Side-chain replacements in a minibinder against a VOC family protein

The target is a protein of the vicinal oxygen chelate (VOC) family from Pseudomonadota. The site is a patch of its strands, bordered by loops and a helix, and the binder is a 66-residue miniprotein that meets it mainly with two helices. Every structure and every effect on binding described here is a computational prediction, not a measurement.

Target sequence: MNCELDHLVIGAETLDQGCDFIGDLFGQRPHPGGEHPNMGTHNALMHLGGTVYLEVIAINPNAAPAAWPRWFSLDEEKTRLSLRDQPKLITWVARTQNIEMIGSLDDYAQSNVRSMSRGDLAWQFAFSTDGRCIADGLLPHVIQWQSDKHPTDAMLASPVQLLTLTGHAPDANNIQLVINKLGLSSVFTCDPAKDGQVKLTAEFTTPKGVIKL

Starting binder sequence: NDDGGLTVGERAEVLRNQLRNLGRKLRAAEAADVGDEREYARQARIAALKEVMPRVERKLRRVLAE

The predicted pose of the binder on its target:
């Protein structure tokens, strides 16, 4: 399967909290995105160069209650408590032309491909009904864009660009094996975690210098 | 090998692929003509890439020494 980096996902307790945090840290505030009615979330977006972007996402307080857990682990209590403390890089998304192939990977066995839309954007997205991230966010969700449009088409150029994306895990080589099968080894590496903890980390070049999340 | 299904050679190739990708980004940043307002950001990105690449090279040397 041959994927490309699509975007990074910053979770926040509220969208304003997330946008303020990124604006203060990077020197560039994300721009309003849209709403996801079926998932009860809304977002703000920032260009990271090329066809790569950053998404700040939060539960939309004005949305009707969802019948299922929200994507990106947003309904998990440990995620809610963590985001109350501070916005976090919680996972990432890779794009493909072959999303139907995702079921051939064991790590994605609970992921189901679903059609989504927001304004002029339409896509298929692989996620599970329990809303949980894959491998605690170290493995990306997979998207296939179905419209003529990509979110970066409507974004202003940004002085912020991704420098590195890395993971740390006790089972780092197993994570790296899946990354290699997805064709993503040029953009992500996973190192052994000495403390047994899973961590996703990104570095950015910004107007404020090199910033790590 | 006993390292979760990846050989030393395969792990080294991952890091070489990263170095090739970082090298492409560095060359693109060095070649860009961006005008005065954006030149500071271009130089800062060049400097950041030149700092990151040795980090990846050191990881590669450690893997090859296993």
């Amino acid at each position: 399967m041959n994927c490309e980096l699509d975007h990074l996902v910053i979770g926040a307790e509220t969208l304003d909290q997330g946008c303020d945090f990124i604006g203060d840290l990077f020197g560039q505030r994300p721009h309003p995105g849209g709403e996801h009615p079926n998932m009860g979330t809304h977002n703000a977006l920032m260009h990271l160069g090329g066809t790569v972007y950053l998404e700040v996402i939060a539960i939309n307080p004005n949305a009707a209650p969802a019948a299922w857990p929200r994507w990106f682990s947003l309904d998990e209590e440990k995620t809610r408590l963590s985001l109350r403390d501070q916005p976090k890089l919680i996972t990432w998304v890779a794009r493909t032309q072959n999303i139907e192939m995702i079921g051939s990977l064991d790590d994605y066995a609970q992921s189901n491909v679903r059609s989504m839309s927001r304004g002029d954007l339409a896509w298929q997205f692989a996620f599970s009904t329990d809303g949980r991230c894959i491998a605690d966010g170290l493995l990306p969700h997979v998207i296939q864009w179905q419209s003529d449009k990509h979110p970066t088409d409507a974004m202003l150029a940004s002085p912020v660009q991704l420098l590195t994306l890395t993971g740390h895990a006790p089972d780092a080589n197993n994570i790296q094996l899946v990354i290699n099968k997805l064709g993503l080894s040029s953009v992500f590496t996973c190192d052994p975690a000495k403390d047994g903890q899973v961590k996703l980390t990104a570095e950015f070049t910004t107007p404020k210098g090199v910033i790590k999340l | 090998n006993d390292d979760g299904g990846l050989t030393v050679g395969e792990r080294a190739e991952v890091l070489r692929n990263q170095l090739r990708n970082l090298g492409r980004k560095l060359r693109a940043a060095e070649a860009a003509d961006v005008g005065d307002e954006r030149e500071y950001a271009r130089q800062a990105r060049i400097a950041a890439l030149k700092e990151v690449m040795p980090r990846v090279e050191r990881k590669l040397r450690r893997v090859l020494a296993e």

At the start, the binder's first helix lies against target Ser185 and Ser186, while its second crosses target Leu163 and reaches Glu203 and Asp191. Each variant makes one replacement in the binder and is compared with the parent sequence, the best design up to that point.

1. The first variant changes lysine 59 to asparagine. In the binder's second helix, the lysine forms a salt bridge with target Asp191. The modelled interaction gets much weaker. Asn59 has no lasting contact with the target, probably because the short, neutral amide has neither the reach nor the charge to pair with the aspartate.

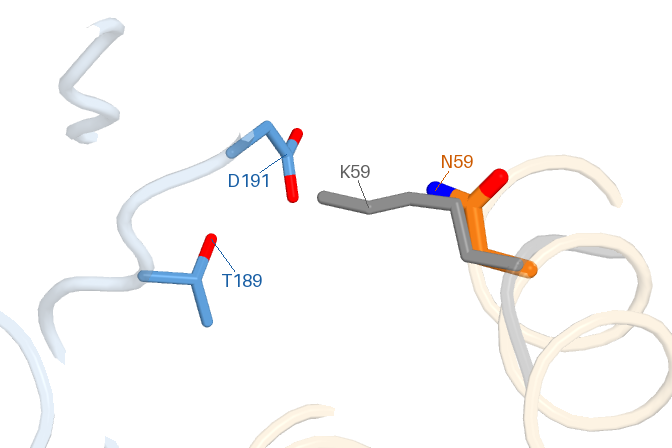
Lysine 59 to asparagine near target Thr189 and Asp191, with the old side chain gray, the new one orange and target residues blue. The close-ups each come from a single predicted structure, whose polar contacts are dashed; the text counts only contacts that most of the models share.

2. One turn earlier, a salt bridge joins the binder to target Glu203, and this variant changes its positive partner, arginine 55, to serine. The replacement is predicted to diminish binding sharply. Ser55 falls short of the target, and binder Val52 loses touch with target Thr164, suggesting that the ion pair also steadies the neighbouring packing.

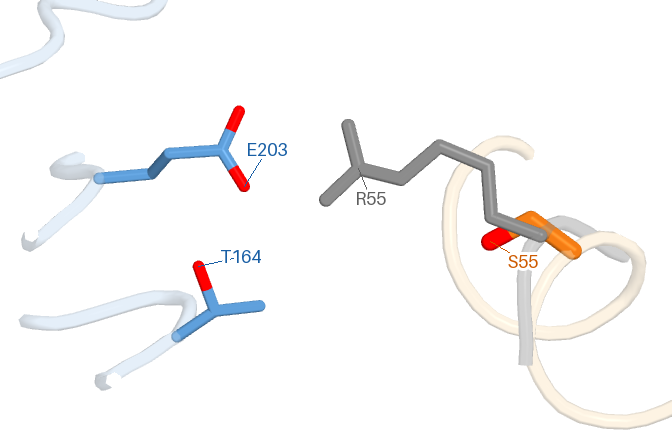
Arginine 55 to serine, with target Thr164 and Glu203.

3. In the first helix, the next replacement is valine 14 to arginine. The valine rests against target Gln176 and Ser185. Predicted binding drops steeply. The variant cannot be placed reliably on the target, so its contacts are unknown; a long, charged side chain may simply not fit where the compact valine sits.

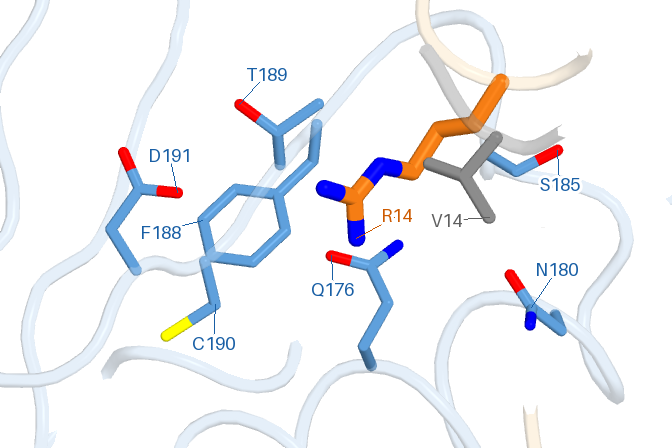
Valine 14 to arginine, with target residues including Gln176, Asn180 and Ser185.

4. Changing lysine 59 to histidine puts a ring in place of the amine that pairs with target Asp191. This greatly weakens the modelled interaction. His59 only grazes the aspartate, and binder Val52 again parts from target Thr164. Being shorter and mostly uncharged at neutral pH, histidine is probably a poor substitute in a salt bridge.

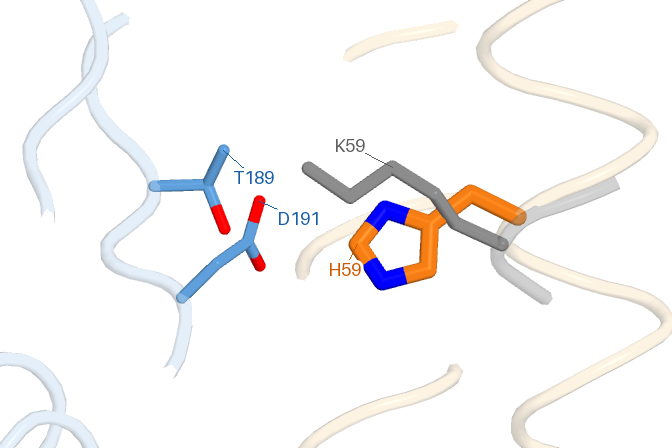
Lysine 59 to histidine, with target Thr189 and Asp191.

5. Arginine 55 to glutamine exchanges the partner of target Glu203 for a fairly long, neutral side chain. Binding is predicted to diminish markedly. Gln55 finds no steady partner, and binder Val52 leaves target Thr164. Since glutamine and serine can both donate hydrogen bonds, polarity alone appears insufficient without arginine's charge and length.

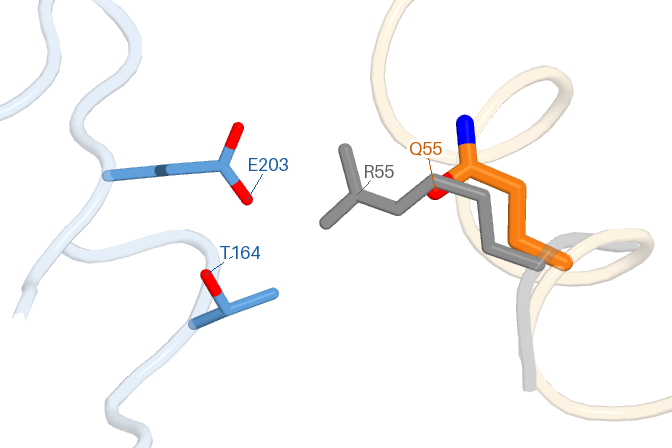
Arginine 55 to glutamine, with target Thr164 and Glu203.

6. The replacement of arginine 45 to alanine trims a second-helix residue that lies against target Gln161 and Thr205 and hydrogen-bonds to both, as well as to the Leu162 backbone. The modelled interaction becomes far weaker. Ala45 touches only Thr205. Binder Lys25 takes over the bond to Leu162, but binder Val52 loses target Leu163 and Thr164, and binder Asn21 no longer nestles against target Ser186. A methyl group seems too small to support the interface here.

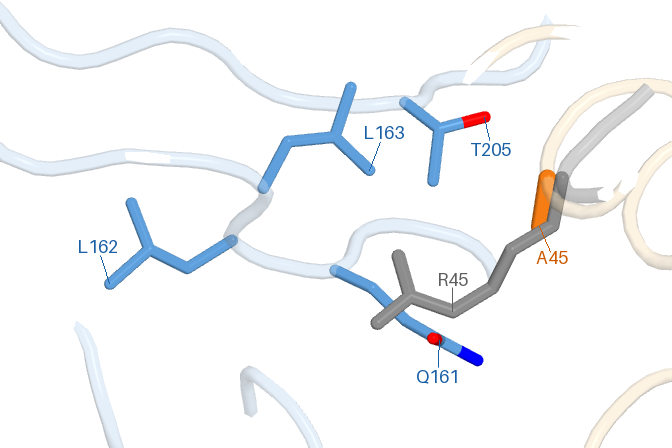
Arginine 45 to alanine, with target Gln161, Leu162, Leu163 and Thr205.

7. Next comes valine 52 to phenylalanine, where the second helix sits over target Leu163 and Thr164. The predicted loss of binding is large. No dependable bound arrangement emerges, possibly because the aromatic ring needs more room than there is between helix and strand.

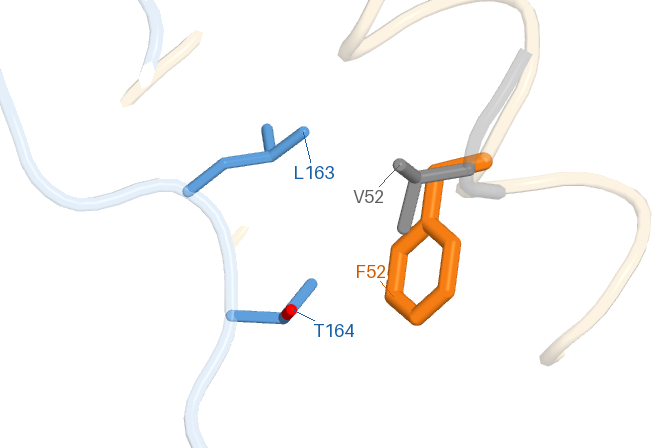
Valine 52 to phenylalanine, with target Leu163 and Thr164.

8. Asparagine 21 to glycine removes a first-helix side chain that leans on target Ser186 and hydrogen-bonds to its backbone. The modelled interaction gets weaker. Gly21 scarcely reaches the serine. Elsewhere, binder Arg24 bonds to target Ser186, binder Lys25 bonds to the target Leu163 backbone, and binder Asn17 settles against target Ser185, while binder Val14 and Val52 lose target Ser185 and Thr164, respectively. The gains apparently do not cover the losses, and glycine may also loosen the helix.

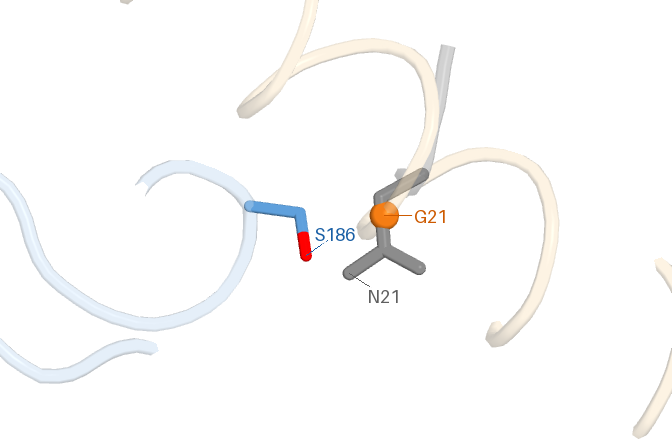
Asparagine 21 to glycine, with target Ser186.

9. This variant changes alanine 41 to tyrosine, at a second-helix position with no steady hold on the target. The replacement is predicted to boost binding. Tyr41 lies against target Pro159 and Pro207. Aromatic rings pack well against prolines, and this one likely fills space that alanine leaves empty. The variant becomes the parent sequence.

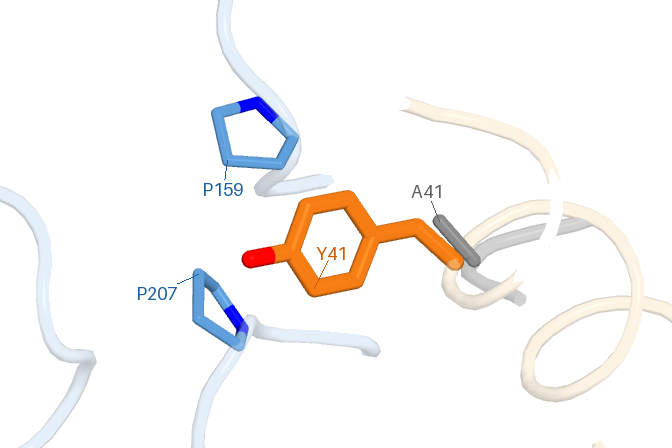
Alanine 41 to tyrosine, with target Pro159 and Pro207.

10. Alanine 48 to leucine enlarges a second-helix residue that touches target Leu163. Predicted binding is greatly diminished. The complex cannot be modelled with confidence. A plausible reading is that the helix already lies close to the target here, so extra bulk pushes the two apart.

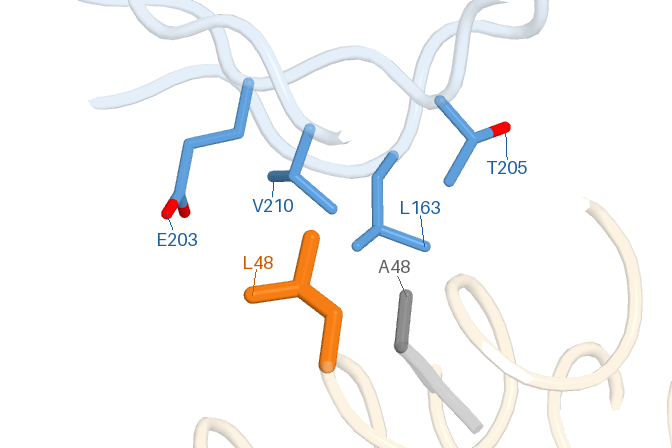
Alanine 48 to leucine, with target Leu163, Glu203, Thr205 and Val210.

11. With lysine 59 to leucine, a hydrocarbon side chain replaces the salt-bridge partner of target Asp191. The modelled interaction is much weaker. The binder's placement becomes uncertain, leaving no contacts to interpret. Like asparagine and histidine, leucine lacks a long, positively charged arm, which is the likely common cause.

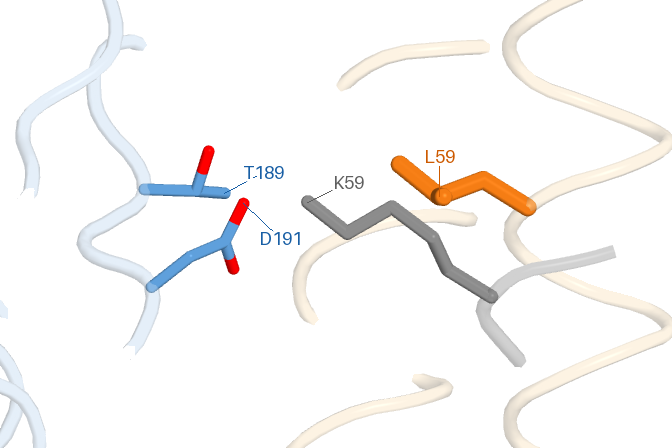
Lysine 59 to leucine, with target Thr189 and Asp191.

12. Arginine 45 to histidine alters the residue that hydrogen-bonds to target Gln161, Thr205 and the Leu162 backbone. The modelled interaction gets stronger. Of those bonds His45 keeps only the one to Thr205, but its ring fits against Gln161, Leu163 and Thr205. Binder Arg38 gains contact with target Ala157, while binder Val52 loses target Leu163. Taken with the alanine variant, this suggests that filling the space and bonding to Thr205 matter more than positive charge. His45 joins Tyr41 in the parent sequence.

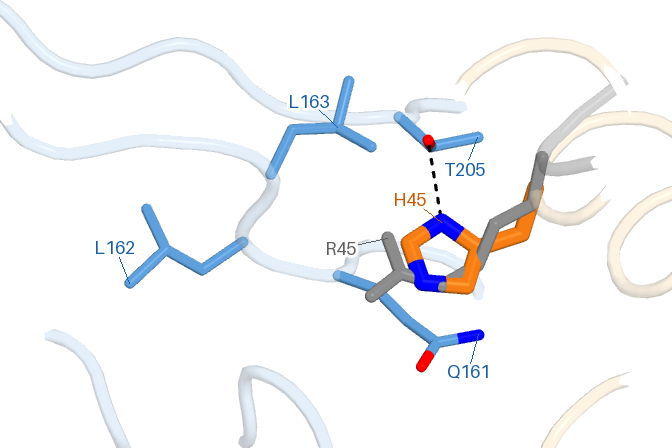
Arginine 45 to histidine, with target Gln161, Leu162, Leu163 and Thr205.

13. Leucine 49 to isoleucine reshapes another second-helix residue resting on target Leu163. Predicted binding is essentially unchanged. Ile49 only brushes that leucine, so close packing from this position may contribute little. The parent sequence keeps Leu49.

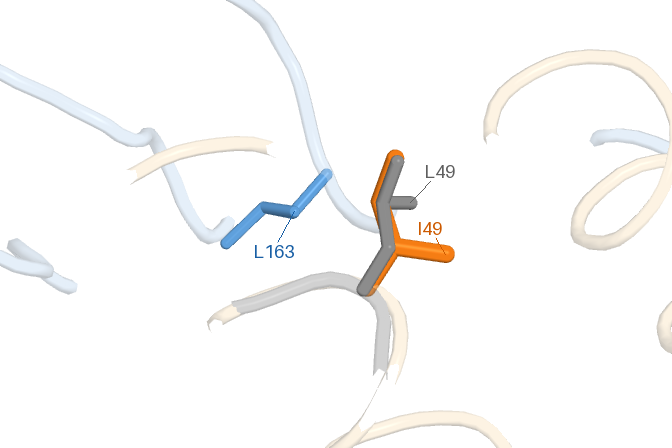
Leucine 49 to isoleucine, with target Leu163.

14. In the first helix, glutamine 18 to tryptophan replaces an amide that hydrogen-bonds to the backbone of target Ser185 and Ser186 and touches Thr189. The change is predicted to diminish binding. Trp18 spreads across target Thr164, Thr166 and Thr189 but makes neither backbone bond. Broader packing apparently cannot make up for well-placed polar contacts with this loop.

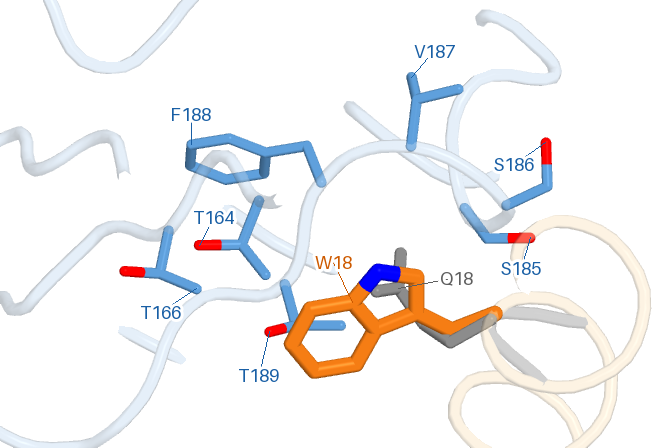
Glutamine 18 to tryptophan, with target residues including Thr164, Thr166, Ser185, Ser186 and Thr189.

15. Arginine 38 to glutamine shortens a second-helix side chain that touches target Ala157 and hydrogen-bonds to the Ser158 backbone. The modelled interaction stays about the same. Gln38 keeps neither contact, which suggests that they add little, perhaps because they lie at the edge of the site. Arg38 remains in the parent sequence.

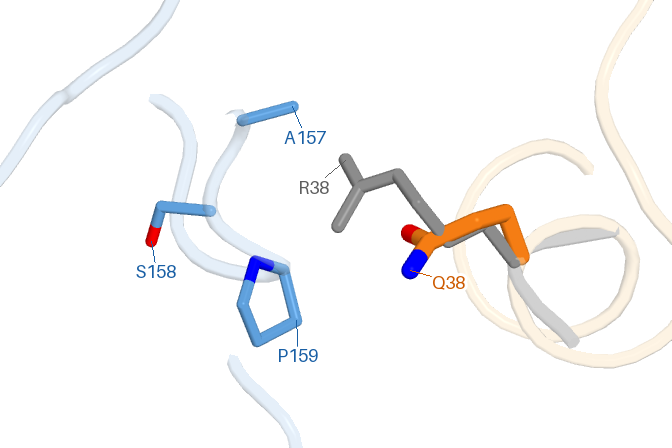
Arginine 38 to glutamine, with target Ala157, Ser158 and Pro159.

16. Leucine 22 to aspartate introduces a charge where the first helix just skims target Leu163. Predicted binding weakens. Asp22 does not engage the target, and binder Gln18 loses its backbone bonds to target Ser185 and Ser186. A carboxylate in these nonpolar surroundings may shift the helix, so the cost could be largely indirect.

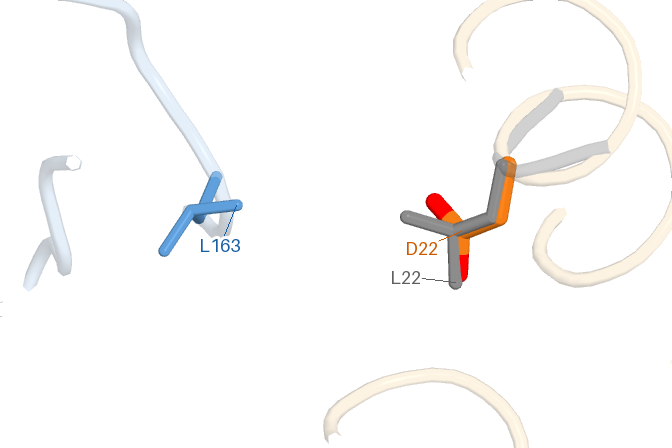
Leucine 22 to aspartate, with target Leu163.

17. Arginine 38 to alanine cuts the side chain that reaches target Ala157 and Ser158 down to a methyl group. There is no appreciable change in predicted binding. Ala38 stays clear of the target, supporting the inference that these contacts are dispensable. The parent sequence is retained.

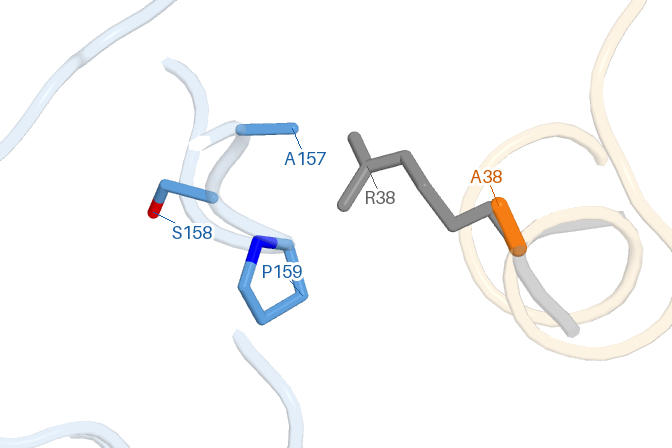
Arginine 38 to alanine, with target Ala157, Ser158 and Pro159.

18. Asparagine 17 to glutamine lengthens a first-helix residue that hydrogen-bonds to target Ser185 and touches Ser186. The modelled interaction holds steady. Gln17 lies against both serines without the hydrogen bond, so either the bond is worth little or the added packing offsets it. The replacement is not carried forward.

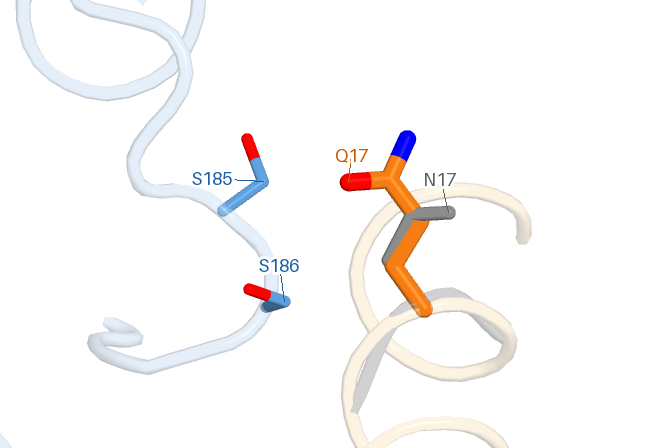
Asparagine 17 to glutamine, with target Ser185 and Ser186.

The best design overall is variant 12, which combines alanine 41 to tyrosine with arginine 45 to histidine. Its modelled interface is confident, and it is predicted to bind much more strongly than the starting design.

Final binder sequence: NDDGGLTVGERAEVLRNQLRNLGRKLRAAEAADVGDEREYYRQAHIAALKEVMPRVERKLRRVLAE

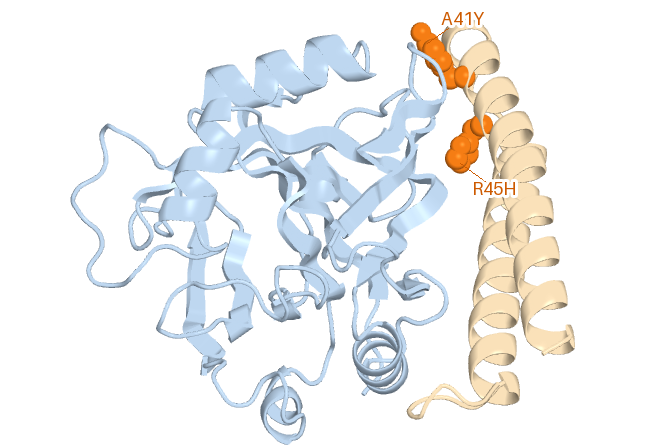
The final complex, with the target pale blue, the binder pale orange and the side chains that differ from the start as orange spheres.

Against this target, the predictions favor long, positive side chains at binder positions 55 and 59, paired with target Glu203 and Asp191. They favor an aromatic ring at 41, against target Pro159 and Pro207, and histidine at 45, filling the space by target Gln161 and Leu163 while bonding to Thr205. In the first helix, they favor the amides Gln18 and Asn21, which bond to the backbone of the target's serine loop. Binder positions 17, 38 and 49 tolerate the replacements tried.

The predictions argue against enlarging binder Val14, Ala48 or Val52, placing a negative charge at 22, stripping the side chain at 21 or 45, or giving up either salt bridge. Added bulk is favored where it reaches unused target surface, and disfavored where the fit appears snug already or where it displaces hydrogen bonds to the serine loop.